The target is a metazoan peptidyl-tRNA hydrolase, an enzyme that frees tRNA from unfinished peptides. Its binding site combines a strand surface with a lysine-rich helix and loop near the C terminus.

Target sequence: MNNSSALVQYVIIRKDLINVLKWTAGAIIAQACHATAAVVHTFKDDPITVEYLKDLDSMHKIVLEIPDEESIKTLVNQLSENGIKHKLWIEKPENIPTCLVLKPYPKEEVQSYFKKLKLFKV

The starting design is a 92-residue minibinder: SNYDNMTPEEEEELRADLVEAIKDSIKDVADDYKGSKEEKEGMKVVNEMKALAKRAKGLTAKQIFDKLKSILEKLPNKAIRDEYLDYLLIFD

Predicted starting complex, target first:
Amino acid sequence: MNNSSALVQYVIIRKDLINVLKWTAGAIIAQACHATAAVVHTFKDDPITVEYLKDLDSMHKIVLEIPDEESIKTLVNQLSENGIKHKLWIEKPENIPTCLVLKPYPKEEVQSYFKKLKLFKV
Amino acid sequence: SNYDNMTPEEEEELRADLVEAIKDSIKDVADDYKGSKEEKEGMKVVNEMKALAKRAKGLTAKQIFDKLKSILEKLPNKAIRDEYLDYLLIFD
Repeated sequence: MNNSSALVQYVIIRKDLINVLKWTAGAIIAQACHATAAVVHTFKDDPITVEYLKDLDSMHKIVLEIPDEESIKTLVNQLSENGIKHKLWIEKPENIPTCLVLKPYPKEEVQSYFKKLKLFKV
Repeated sequence: SNYDNMTPEEEEELRADLVEAIKDSIKDVADDYKGSKEEKEGMKVVNEMKALAKRAKGLTAKQIFDKLKSILEKLPNKAIRDEYLDYLLIFD
């Protein structure tokens, strides 16, 4: 039993990378890996990140899809306006935003931003 | 949990979001198991989700959440099951 709120990372992936741009599964997975590594490193000294990483065998993530570039940018603006720490991965050289990952948070603190999004499916 | 201090309006909003999540997830779960060796077991869970969606009118948000959690815990393949249980956390 853990009486702390469940700590999670939200991972948001553009669905049009698959269904319009026809990116391979490996390319998509790499985007999520890049964004996750970047956000964990950027916020490595945040106490919630430290707590999240204490159990390296139990790092829960919720992976959701979002339709397109405009939608993910709108979500990023909303998160930024509310001080919610995140990383938006920009794939170079085309400067395409691909994947958004939050630093670790108690799920209740941030879940309202994501309640209309669906699980990422290929 | 989020269920303890809700106004009636917050309760109904969460209830509606849970009902929508069930309906959206039914196809996804069916697709996840289609053609796999766990297909029959996965479809039993799909059928339970469909039954819950039909009964949801008479249930509170907490009742729907608890029942959906119990149903999703029956999914075979831990990786798939964990994906849906983690998704359910959005509504906890």

Every structure and outcome here comes from prediction, and none from measurement. Each round mutates the reference, the best binder design so far, and is compared with it.

## Round 1: E38Q

What does E38Q do in a binder loop with no steady target contact? Predicted binding is essentially unchanged, and the reference stays. Q38 makes no steady contact either, so this charge probably matters little.

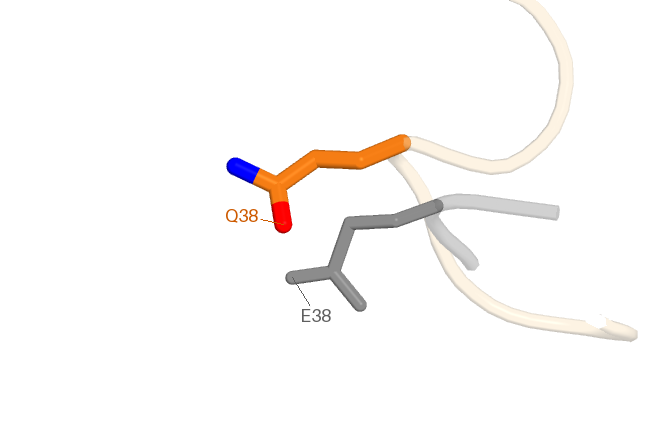
E38Q has no target residue near enough to draw; close-ups show old side chains in gray, new ones in orange and target residues in blue. The close-ups each come from a single predicted structure, whose polar contacts are dashed; the text counts only contacts that most of the models share.

## Round 2: E83W

E83, in binder helix 4, rests against the target's L119 and forms a salt bridge with its K121. What happens with E83W? The mutation is computed to be unfavorable and is dropped. The complex cannot be modelled with confidence, so blaming the lost charge or added bulk is only inference.

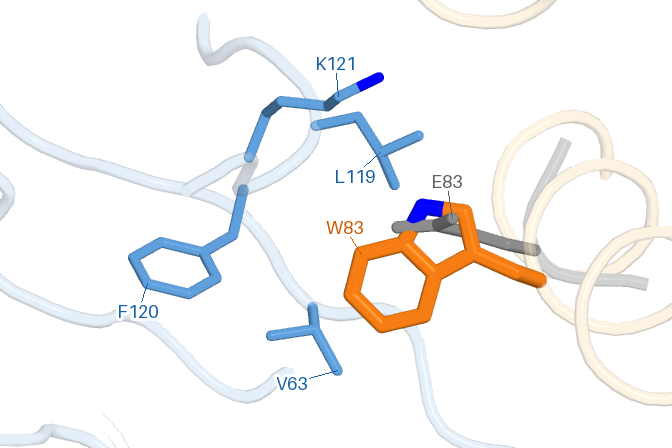
E83W with target V63, L119, F120 and K121.

## Round 3: L89T and I90Y

Also in helix 4, L89 touches target K107, while I90 lies against target Y10, I62, L64 and K115 and hydrogen-bonds to Q111 through its backbone. How do L89T and I90Y fare together? The design is expected to be a much weaker binder and is discarded. No reliable arrangement emerges. Tyrosine may crowd the site, but the two effects cannot be separated.

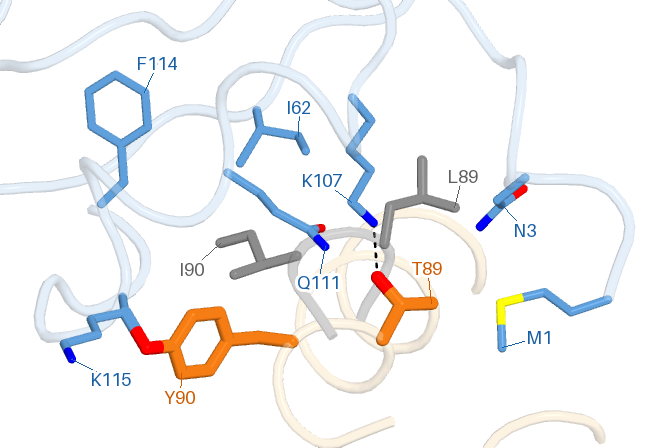
L89T and I90Y with target residues including I62, K107, Q111, F114 and K115.

## Round 4: D4E

Does D4E matter, at a loop position without steady target contact? It is computed to be about neutral and is not kept. E4 keeps the charge and likewise finds no partner.

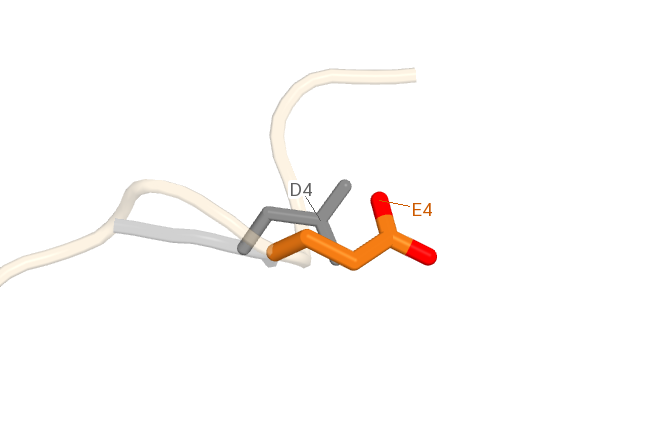
D4E, with no target residue near enough to draw.

## Round 5: E20R

E20, in helix 1, has no steady target contact. What does reversing its charge with E20R bring? A stronger binder is expected, and it becomes the reference. R20 lies against target K116, and binder F91 gains contact with target K115. The added packing may outweigh the repulsion between arginine and lysine.

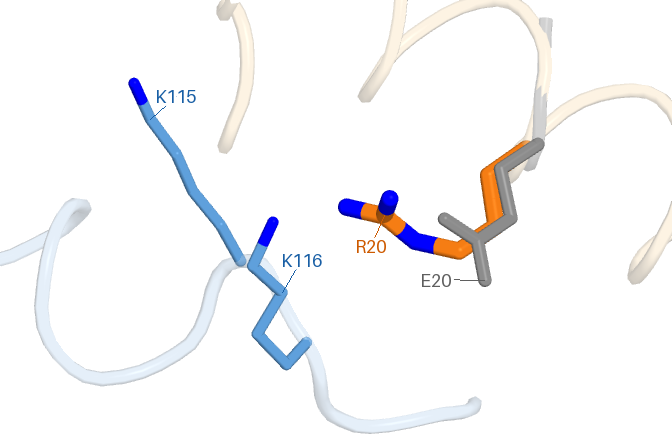
E20R with target K115 and K116.

## Round 6: E83Y

How does E83Y compare with the glutamate that meets target L119 and K121? It is computed to be unfavorable, so E83 stays. Y83 touches target V63 and L119 and hydrogen-bonds to the F120 backbone, but target K121 loses both this salt bridge and its hydrogen bond from binder Y84. Both aromatic replacements remove the charge, suggesting that the acid matters.

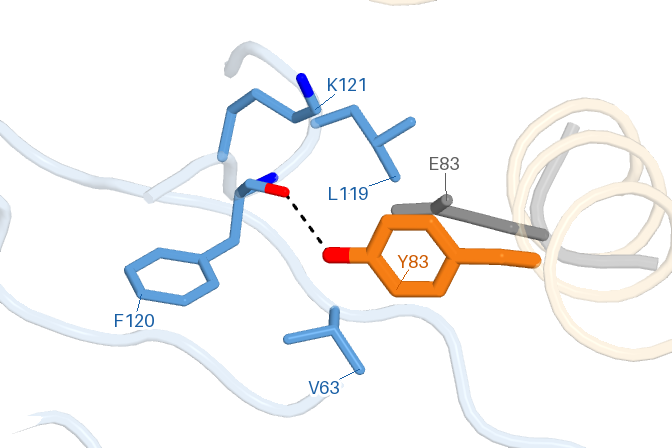
E83Y with target V63, L119, F120 and K121.

## Round 7: D86R

D86, in helix 4, touches and hydrogen-bonds to target H60. What follows from D86R? Predicted binding hardly moves, and the reference is retained. R86 still touches H60 but hydrogen-bonds to the target's K61 backbone instead, perhaps an even trade.

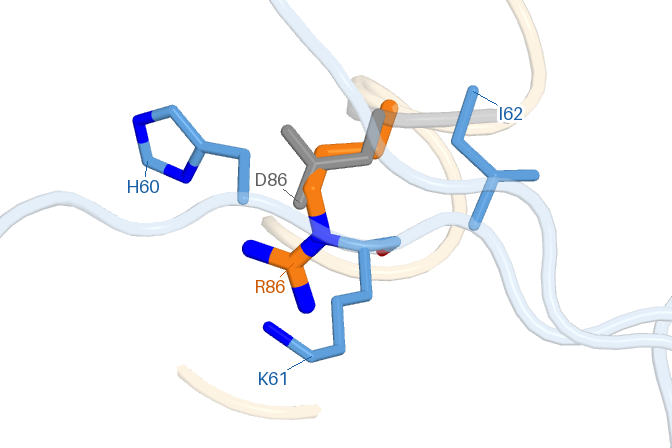
D86R with target H60, K61 and I62.

## Round 8: I90T

What does I90T do where isoleucine meets target Y10, I62, L64, Q111 and K115? The mutation is computed to be highly favorable and is carried forward. T90 hydrogen-bonds to Y10, nestles against target F114 and K115, and keeps the backbone bond to Q111. Binder N2 and the L89 backbone also gain bonds to Q111, and L89 reaches target A6. A smaller side chain with a hydroxyl probably satisfies the tyrosine while letting the helix seat better.

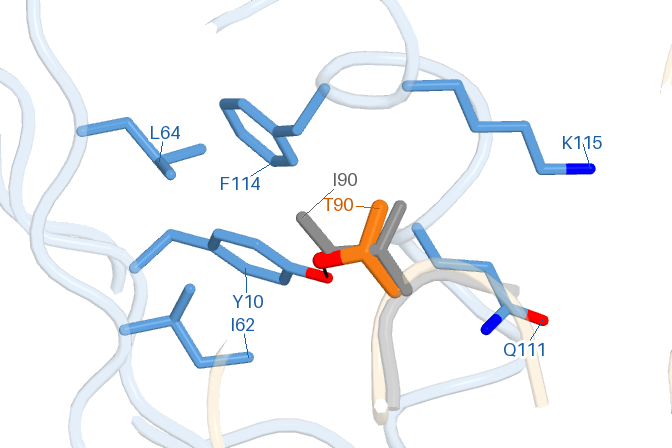
I90T with target Y10, I62, L64, Q111, F114 and K115.

## Round 9: D86Q

What if D86Q puts an amide in place of the acid bonded to target H60? This design is expected to be a far weaker binder and is set aside. Q86 keeps both kinds of H60 contact, but the contacts just gained by binder N2 and L89 vanish. The local chemistry does not explain so large a drop.

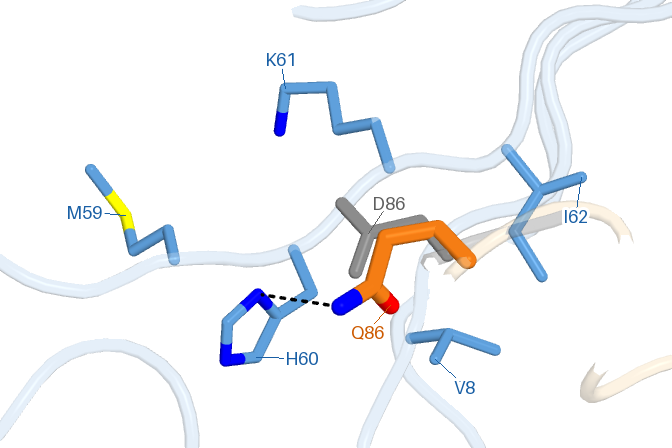
D86Q with target V8, M59, H60, K61 and I62.

## Round 10: E13H and Y84W

E13, in helix 1, forms a salt bridge with target K116, while Y84, in helix 4, touches target L119 and hydrogen-bonds to K121. What comes of E13H with Y84W? The pair is computed to be unfavorable, and neither is kept. H13 has no steady partner, and W84 touches L119 and K121 without the hydrogen bond. Either lost polar link could be responsible.

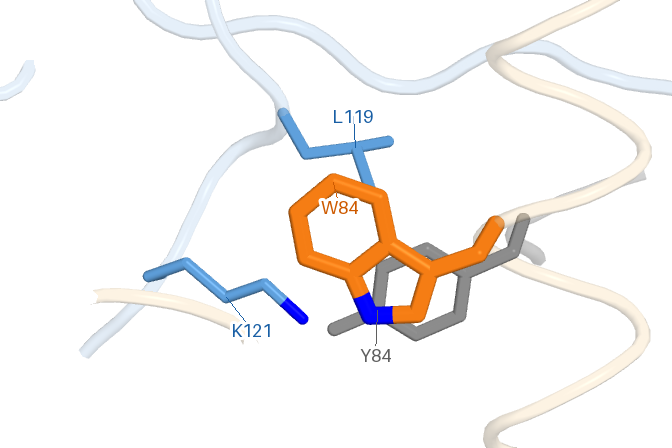
Y84W with target L119 and K121.

## Round 11: R15K and D82K

Neither R15 in helix 1 nor D82 in helix 4 steadily touches the target. How do R15K and D82K fare? Together they are computed to be favorable, and both enter the reference. K15 remains uninvolved, while K82 hydrogen-bonds to target H60 and the M59 backbone. Lysine's reach is a plausible explanation, though neither mutation is tested alone.

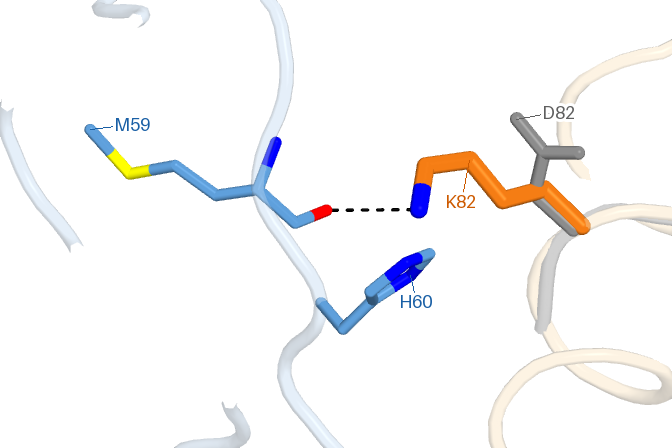
D82K with target M59 and H60.

## Round 12: R55E and F65L

R55 in helix 2 and F65 in helix 3 also lack steady target contacts. What should we expect of R55E with F65L? The result is expected to be a stronger binder and takes over as the reference. Neither new residue engages the target, so contacts leave the gain unexplained.

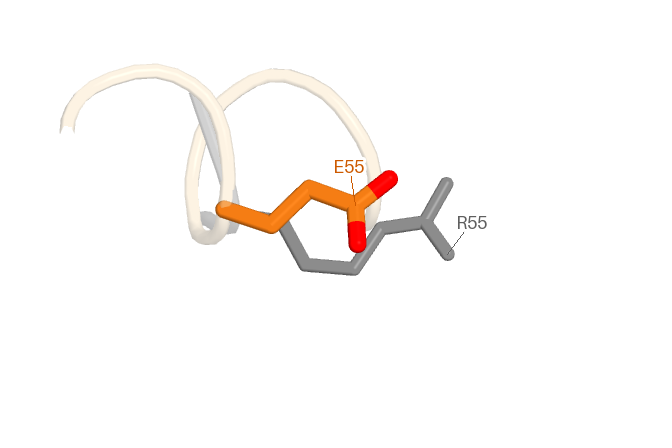
R55E, with no target residue near enough to draw.

## Round 13: D86K

With D86 still bonded to target H60, what does D86K do? It is computed to be strongly unfavorable and is rejected. K86 bonds to the target's K61 backbone, and both it and binder K82 let go of H60. Neighboring lysines may repel each other; arginine was tolerated here, but before K82 and T90 were present.

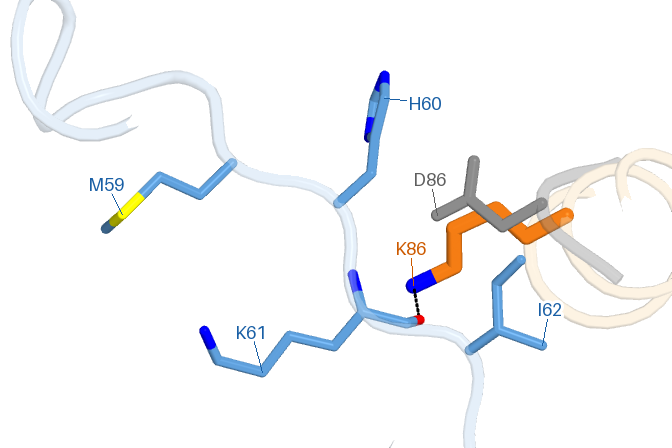
D86K with target M59, H60, K61 and I62.

## Round 14: R20D and D86Q

Binder R20 sits near target K116, and D86 holds target H60. What happens when R20D accompanies D86Q? A much weaker binder is expected, so the reference stands. The binder shifts: D20 has no steady contact, and binder D17 trades target K116 for K115. Q86 bonds to H60 and the K61 backbone. D86Q alone was already costly in an earlier reference, leaving R20D's share uncertain.

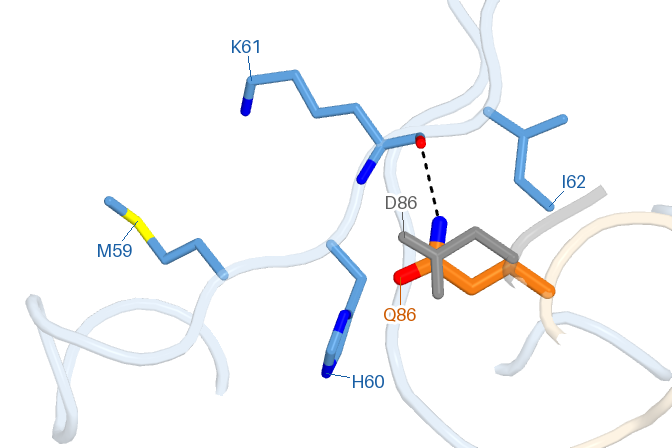
D86Q with target M59, H60, K61 and I62.

## Round 15: L89W

L89 now touches target A6, H60 and K107, with a backbone bond to Q111. What is the effect of L89W? It is computed to be very unfavorable, and leucine stays. W89 additionally reaches target V8 and I62, but its backbone bond moves to K107, and binder N2 and K82 lose their hydrogen bonds. The large ring probably displaces neighboring interactions.

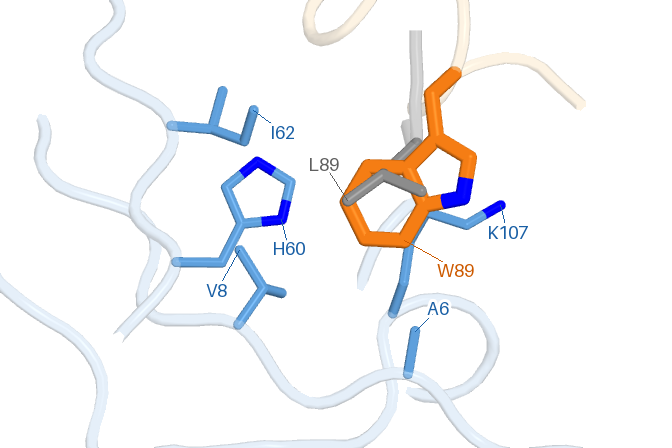
L89W with target A6, V8, H60, I62 and K107.

## Round 16: F91Y

F91, in helix 4, leans on target K115. Does F91Y make a difference? It is computed to be roughly neutral and is not adopted. Y91 keeps that contact and adds a hydrogen bond to the K115 backbone, perhaps worth no more than a bond to water.

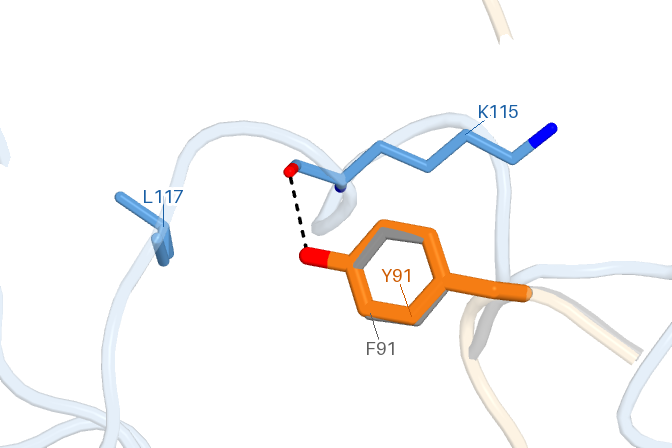
F91Y with target K115 and L117.

## What the target wants

The best design is that of round 12, carrying R15K, E20R, R55E, F65L, D82K and I90T. Its interface is confidently modelled, and it is expected to be a far stronger binder than the start.

Final sequence: SNYDNMTPEEEEELKADLVRAIKDSIKDVADDYKGSKEEKEGMKVVNEMKALAKEAKGLTAKQILDKLKSILEKLPNKAIRKEYLDYLLTFD

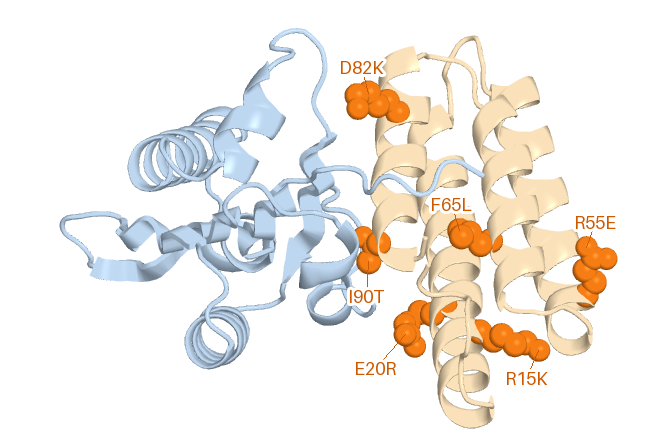
The final complex, with the target pale blue, the binder pale orange and side chains differing from the start as orange spheres.

Binder helix 4 carries most of the interface. The predictions favor a small hydroxyl-bearing threonine at 90 for target Y10, leucine at 89, and aspartate at 86 for target H60, possibly helped by lysine at 82. E83, Y84 and Y87 cover target L119, with the first two also holding K121, while either phenylalanine or tyrosine serves at 91.

In helix 1, binder D17, D28 and D32 pair with target K116, K118 and K121, yet the predictions prefer arginine to glutamate at 20. They argue against aromatics at 83, tryptophan at 89, and glutamine or lysine at 86, even where these bring new contacts.